# Reading a nanobody interface with FliT, mutant by mutant

The target is the flagella biosynthesis regulatory protein FliT from Enterobacterales: MEANLGLLQHYQQLLATSTAMLVLTKSGRWDELIAYEVDYLSAVEKLTRFQDASEIAPHLQAQIRPILKQILDNEVELKALLNQRMEELRALVGQTSRQHNLNAAYGRLSGNILFPNDL

The binder is a nanobody with this starting sequence: QLQLVESGGGLVQAGGSMRLSCAASGSVRTILPGWHRQAPGKQRELVAAIVLGIPIYDDSVKGRFTISRDNTKNTVYLQMNSLKVEDTAVYYCARNTGLAFFGEQYWGQGTQVTVSS

Structure prediction before any mutation:
């Protein structure tokens, strides 16, 4: 979405992309997921840069918070599905040392969960 | 590579104020600037973060702490007012290159904040 759309629409589009990624992950469509990850990260960067120069009005923040909550719930579920996938692959090939490396990487990501109960 | 340099910690009387700063150096773009703290014998907990432009706070600091950022200095601040003894902890700043599993999380070395009665 381009700069002509309202701020709320940018967050709504980010949620749509996050939801599509979750669907692709559940369907095992990994090649398509990679392209969505690029779009997702680009959209996150654009929103971050836009917000660097401005503050969001309190009433608009209230509209954005449930969107953010859903995006973050999707991120948690995506992480869980990827961990489950890695466990399945490890069981098939029996590589315990590979699982330790993946757990270390995902453990760093898990330490980023910033959303207590009060979004 | 990204480096985070924290400053502003120290000793303060209960009821006082303190401002923490976290300057980032390097060319890596980051999101989710945040502050965490770890009190003695406790686990590290989130204090405040800016999530895609929205400040969020732990309930224990709402109304007393304010997170902000100055992008011209690539610096994130935590203004701490009405400090209580239970706010005593090592405070860590954090930044991420992406949400959840897409990026790397970077931590500062931590700065001690001690609130005396």
């Amino acid at each position: 979405m381009e700069a002509n759309l309202g701020l709320l629409q940018h967050y709504q589009q980010l949620l749509a992309t996050s939801t599509a990624m979750l669907v692709l992950t559940k369907s095992g469509r990994w090649d398509e997921l990679i392209a969505y990850e690029v779009d997702y990260l680009s959209a996150v960067e654009k929103l971050t840069r836009f917000q660097d120069a401005s503050e969001i009005a309190p009433h608009l923040q209230a509209q954005i918070r449930p969107i953010l909550k859903q995006i973050l719930d999707n991120e948690v579920e995506l992480k869980a599905l990827l961990n489950q996938r890695m466990e399945e692959l490890r069981a098939l090939v029996g590589q315990t040392s590979r699982q330790h490396n993946l757990n270390a990487a995902y453990g760093r990501l898990s330490g980023n969960i910033l959303f207590p109960n009060d979004l | 590579q990204l480096q985070l340099v924290e400053s502003g910690g120290g000793l303060v009387q209960a009821g006082g104020s303190m401002r923490l700063s976290c300057a980032a150096s390097g060319s890596v773009r980051t999101i989710l600037p945040g502050w965490h703290r770890q009190a003695p014998g406790k686990q590290r907990e989130l204090v405040a973060a800016i999530v895609l432009g929205i400040p969020i706070y732990d309930d224990s600091v709402k109304g007393r702490f304010t997170i902000s950022r100055d992008n011209t200095k690539n610096t994130v601040y935590l203004q701490m007012n009405s400090l209580k003894v239970e706010d005593t902890a090592v405070y860590y700043c954090a930044r991420n290159t992406g949400l959840a599993f897409f990026g790397e999380q970077y931590w500062g070395q931590g700065t001690q904040v001690t609130v005396s009665s």

Residues are numbered sequentially along each chain, not by an antibody scheme. Every structure and binding effect here is a computed prediction, and none is an experimental result.

The site is mostly helical. From the binder's CDR1 loop, R29 forms a salt bridge with target E45, and I31 rests against target T48. In CDR2, V51, L52 and I54 cover a largely hydrophobic target surface that includes Y11, V44, I64 and L68. CDR3 residues L99 to F102 lie among target E37, Y40, L41, E75, L78 and L82. This starting design is the current lead until a mutant outranks it.

## A100H and Q105N

Q: What happens with A100H and Q105N, both in CDR3?

A: The mutant ranks level with the current lead and is set aside. A100 touches only target E75, whereas histidine hydrogen-bonds to target E37, meets Y40 and L41, and makes a backbone hydrogen bond to E75. The binder shifts, and its residue 105 grazes target K79 instead of G111. Extra contacts do not guarantee better predicted binding.

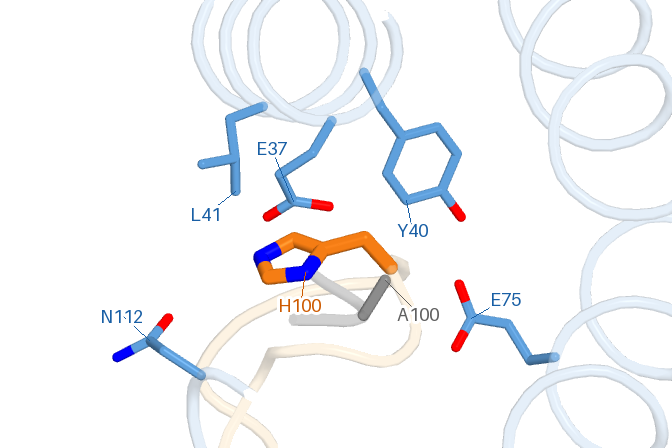
A100H near target E37, Y40, L41 and E75, with the old binder laid onto the new pose, the old side chain gray, the new one orange and target residues blue. Throughout, dashed lines are the polar contacts of just the one model drawn; the text goes by what most predictions agree on, which may be fewer bonds.

## L99N

Q: How does L99N, a polar replacement in CDR3, fare?

A: It comes out about even, so L99 stays. Asparagine gives up leucine's contacts with target Y40, V44 and E75 and meets L41 instead. As the binder repositions, its A100, F101 and F102 gain contacts with target K79, Y40 and L82 respectively, which may offset the loss.

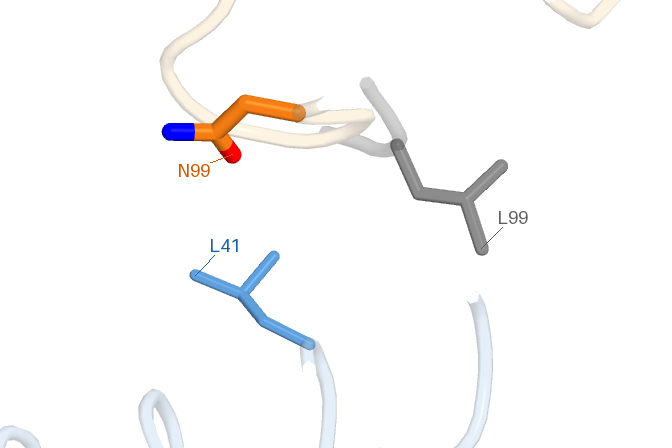
L99N beside target L41, with the old binder overlaid on the new pose.

## I54M and Q105L

Q: What follows from I54M in CDR2 with Q105L in CDR3?

A: This mutant ranks lower and is dropped. In the current lead, I54 nestles among target I56, Q61, I64 and L68, while Q105 only brushes target G111. The mutant cannot be placed reliably on the target, so its contacts offer no explanation.

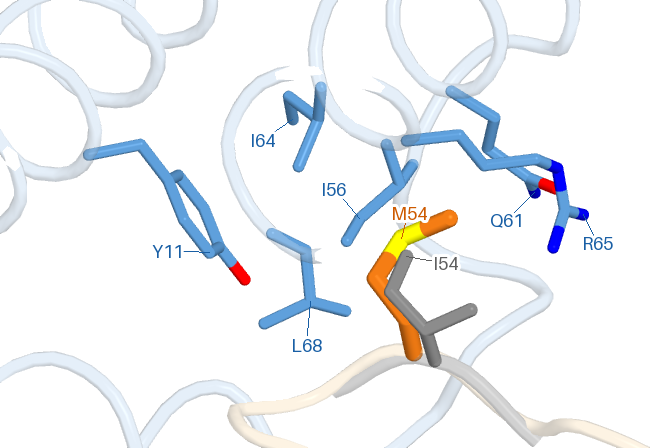
I54M with target I56, Q61, I64 and L68.

## L32S and A100N

Q: Where do L32S in CDR1 and A100N in CDR3 leave the design?

A: It comes out ahead in the prediction and becomes the current lead. Serine loses leucine's contact with target L114, and N100 only skims target E75 and F115. Next door, however, binder F101 gains a backbone hydrogen bond to target E75. CDR3 may be better seated, though neither mutation can be credited alone.

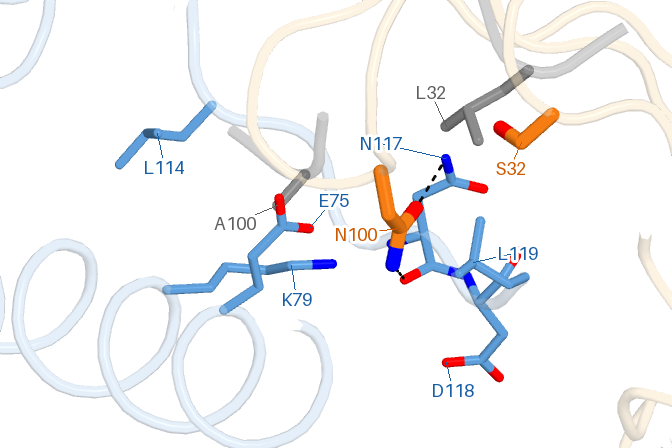
A100N and L32S with target E75, K79 and L114.

## S32Q and G103D

Q: What do S32Q in CDR1 and G103D in CDR3 do?

A: The ranking hardly moves, and neither is kept. Neither new residue holds a lasting contact with the target. Binder N71 gains a hydrogen bond to the backbone of target D52, while the losses include binder F101's bond to target E75, so the changes may cancel.

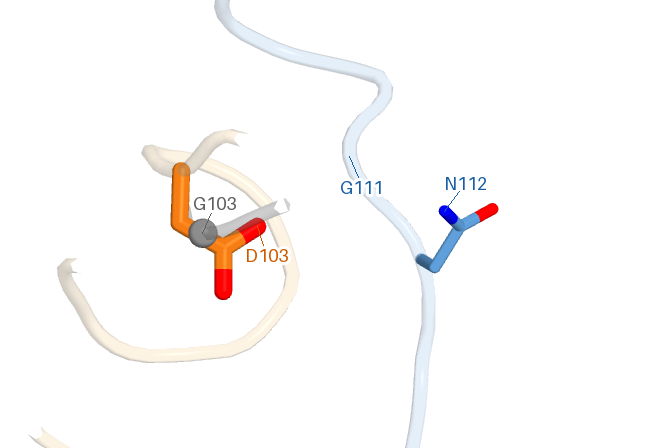
G103D near target G111 and N112.

## P55T and F101Y

Q: How does the design respond to P55T in CDR2 and F101Y in CDR3?

A: It ranks higher, and both mutations enter the current lead. Threonine retains proline's backbone hydrogen bond to target R65. Tyrosine preserves the ring's contacts with target E75, L78, K79 and L82 and adds a hydrogen bond to E37. Either that bond or the freer backbone at binder position 55 could be responsible.

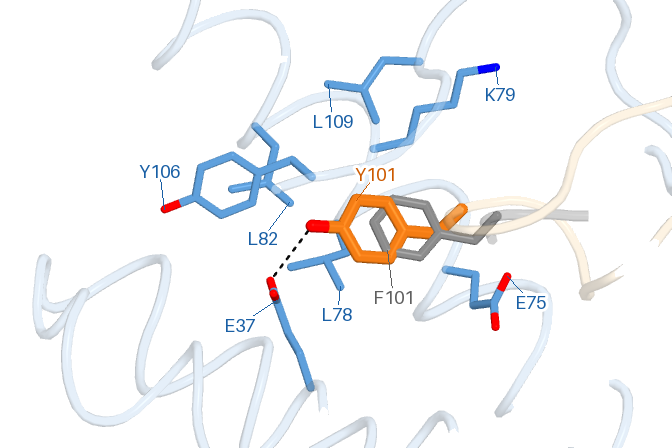
F101Y among target E37, E75, L78, K79 and L82.

## L52T

Q: What is the effect of L52T in CDR2?

A: The mutant comes out behind, so L52 remains. Leucine lies against target Y11 and makes a backbone hydrogen bond to it. Threonine still hydrogen-bonds to target Y11 and touches L47, but no longer rests against Y11. The binder moves, and its Y101 loses target L82. The smaller, polar side chain probably fits this hydrophobic spot less well.

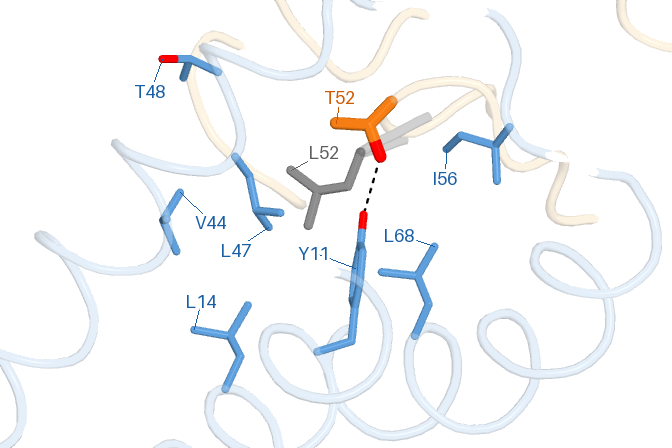
L52T with target Y11, L14, V44 and L47.

## Y101F

Q: What happens when Y101F restores phenylalanine in CDR3?

A: The two rank about equally, and the current lead keeps Y101. The hydrogen bond to target E37 disappears, while the ring's contacts and the backbone bond to target E75 persist. The hydroxyl thus seems dispensable, which points to P55T as the likelier source of the earlier gain.

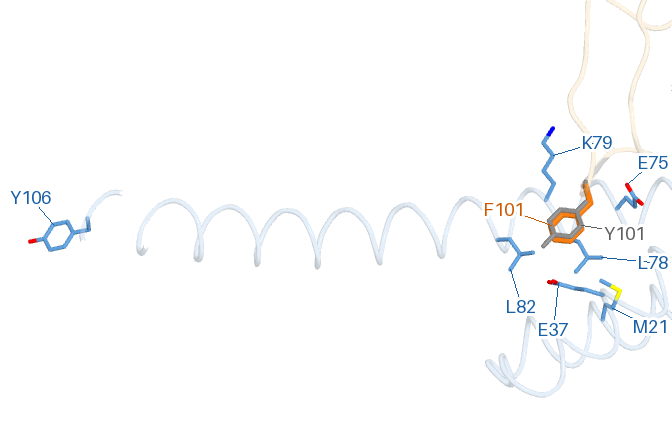
Y101F among target E37, E75, L78, K79 and L82.

## V51M and E104Q

Q: How do V51M in CDR2 and E104Q in CDR3 fare?

A: They leave the prediction essentially unchanged and are not adopted. Methionine reaches beyond target L68 to I71 and L72, but the binder resettles and loses backbone hydrogen bonds to target Y11 and E75. That may be an even trade. Binder residue 104 has no stable partner in either form.

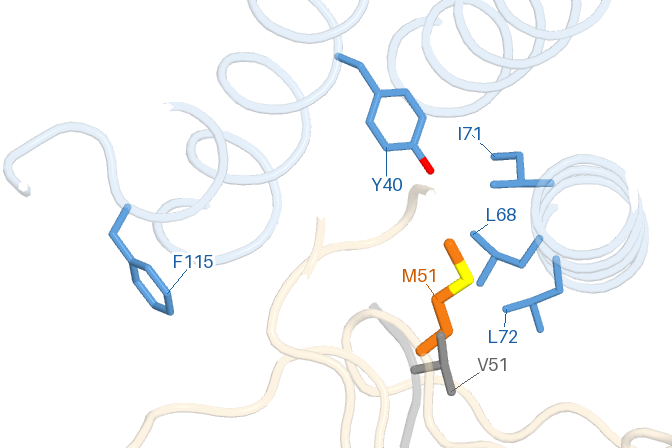
V51M beside target L68, I71 and L72.

## F102E

Q: What comes of F102E, which swaps a CDR3 ring for an acid?

A: It ranks higher and becomes the current lead. Phenylalanine touches target M21, E37, Y40 and L41, and glutamate keeps only L41. Meanwhile, binder N100 gains a hydrogen bond to the backbone of target L72 and a contact with target V76. Glutamate forms no salt bridge, so the benefit may be indirect: removing the bulky ring could let the loop settle differently.

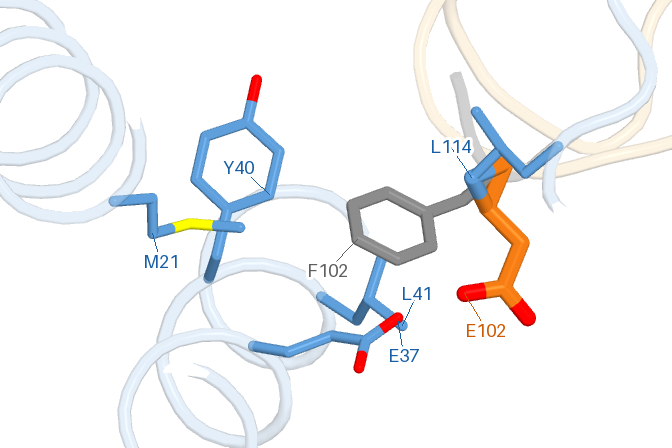
F102E with target M21, E37, Y40 and L41.

## V51L

Q: What does V51L, one extra carbon in CDR2, do?

A: The mutant ranks far lower, and V51 stays. Valine touches target L68 and L72, but leucine touches only L68. Target L72 also loses its contact with binder L99 and its hydrogen bond from binder N100. Since methionine is tolerated here in an earlier double mutant, shape or context seems a likelier cause than size alone.

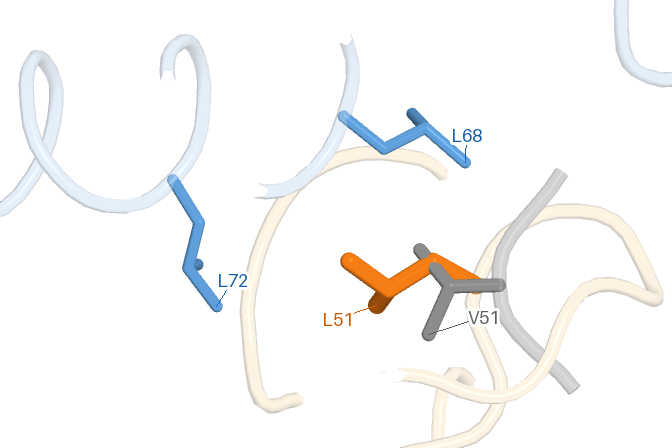
V51L beside target L68 and L72.

## L52Y and Q105Y

Q: Where do L52Y in CDR2 and Q105Y in CDR3 place the design?

A: It comes out behind in the prediction, and both are discarded. Y52 keeps the backbone bond to target Y11, but its ring lies against target V44, L68, I71 and E75, hydrogen-bonding to the last. Y105 meets target N112 and L114. The binder shifts, breaking its R29 salt bridge to target D52 and its T55 backbone bond to target Q61, losses that may outweigh the additions.

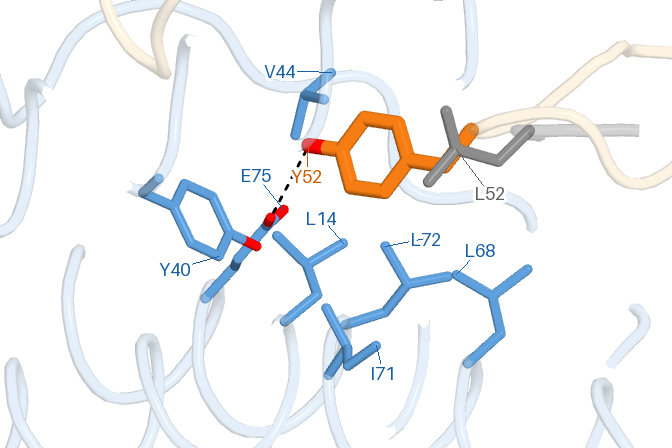
L52Y among target V44, L68, I71 and E75.

## L99F

Q: How does L99F, an aromatic replacement in CDR3, compare?

A: It falls far behind the current lead, which keeps L99. Leucine spans target V44, L72 and E75, whereas phenylalanine lies against Y40, L41 and V44. Binder N100 loses its bond to target L72, and binder I31 leaves target T48. The ring appears to draw CDR3 away from target L72.

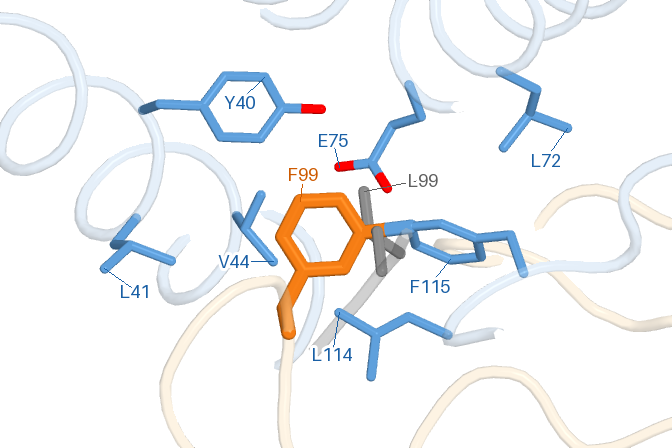
L99F with target Y40, L41, V44, L72 and E75.

## T30V and P33M

Q: What results from T30V and P33M, both in CDR1?

A: The mutant ranks alongside the current lead and is not carried forward. Neither original residue engages the target consistently, nor does M33, and V30 merely grazes target T48 and Q51. Elsewhere, some contacts form and others lapse, so these positions seem peripheral.

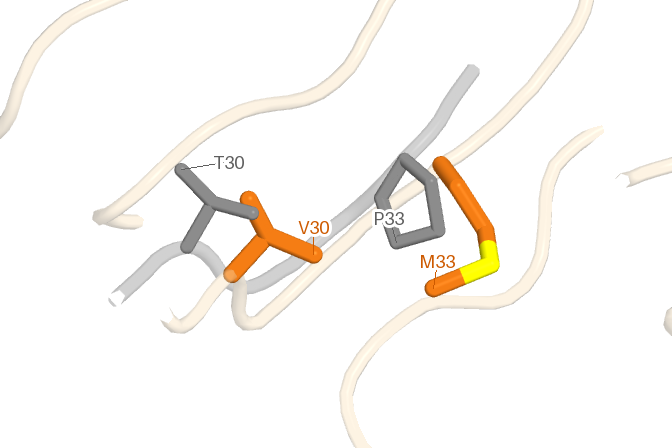
T30V and P33M, with no target residue near enough to draw.

## G103R and Q105E

Q: What happens when G103R and Q105E add charges to CDR3?

A: The design ranks far lower, and neither is retained. The original residues lightly touch the target around N112, and their replacements find no lasting partner. Binder V51, L99 and N100 all lose their links to target L72. Losing glycine's flexibility or adding these charges may reshape the loop, but the cause is uncertain, since an earlier mutant carrying G103D ranks level.

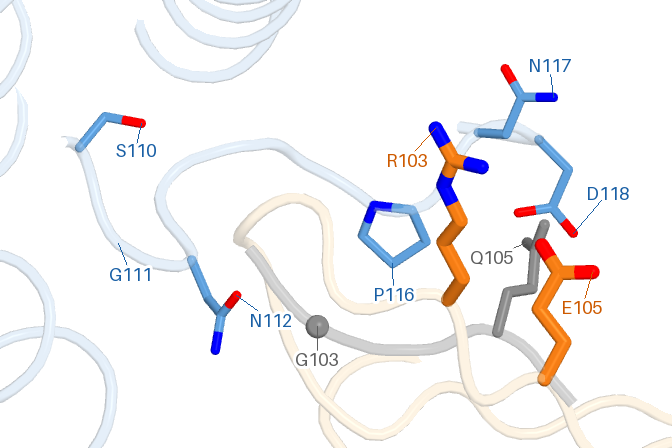
Q105E and G103R near target S110, G111 and N112.

## I54M and N100K

Q: How does I54M in CDR2 fare alongside N100K in CDR3?

A: The pair comes out far behind and is dropped. Like isoleucine, M54 meets target Q61, I64, R65 and L68. Lysine, however, loses asparagine's hydrogen bonds to target L72 and E75 and its contact with V76. The binder moves, also giving up bonds to target D52 and Q61. These losses suggest N100K, but both mutants containing I54M rank lower, so either mutation may contribute.

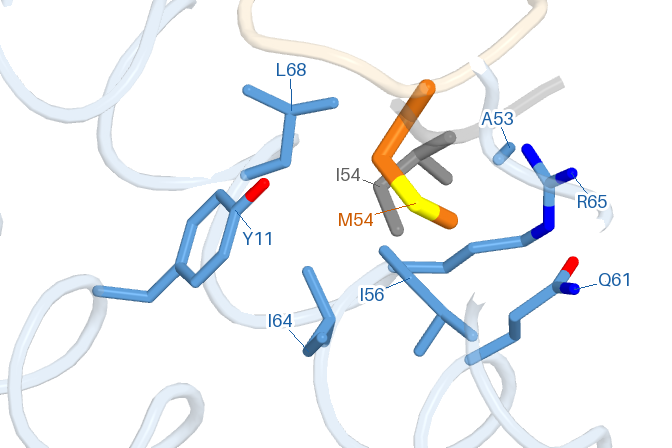
I54M among target Q61, I64, R65 and L68.

## The resulting design

The best design carries L32S, P55T, A100N, F101Y and F102E: QLQLVESGGGLVQAGGSMRLSCAASGSVRTISPGWHRQAPGKQRELVAAIVLGITIYDDSVKGRFTISRDNTKNTVYLQMNSLKVEDTAVYYCARNTGLNYEGEQYWGQGTQVTVSS

It ranks far higher than the starting design, and its interface is predicted with moderate confidence.

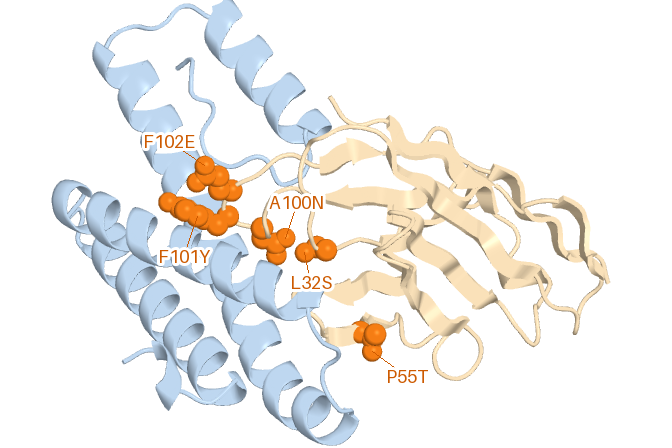
The whole final complex, with the target pale blue, the binder pale orange and side chains that differ from the start as orange spheres.

## What FliT wants from a binder

The predictions favor closely fitted aliphatic side chains on the binder: V51 against target L68 and L72, L52 against target Y11, I54 against target I64 and L68, and L99 between target V44 and L72. An aromatic ring at binder position 101 covers target L78 and L82, with phenylalanine and tyrosine ranking alike.

The favored polar contacts surround this core. Binder R29 pairs with target D52, binder T55 makes backbone bonds to target Q61 and R65, and binder N100 bonds to target L72 and E75. At binder position 102, glutamate is preferred to phenylalanine despite touching less of the target.

The predictions disfavor V51L, L52T and L99F, along with the pairs L52Y with Q105Y, G103R with Q105E, and I54M with Q105L or N100K. Above all, they favor preserving the arrangement around target L72: every mutant that falls far behind loses both that residue's contact with binder position 99 and its hydrogen bond from binder position 100.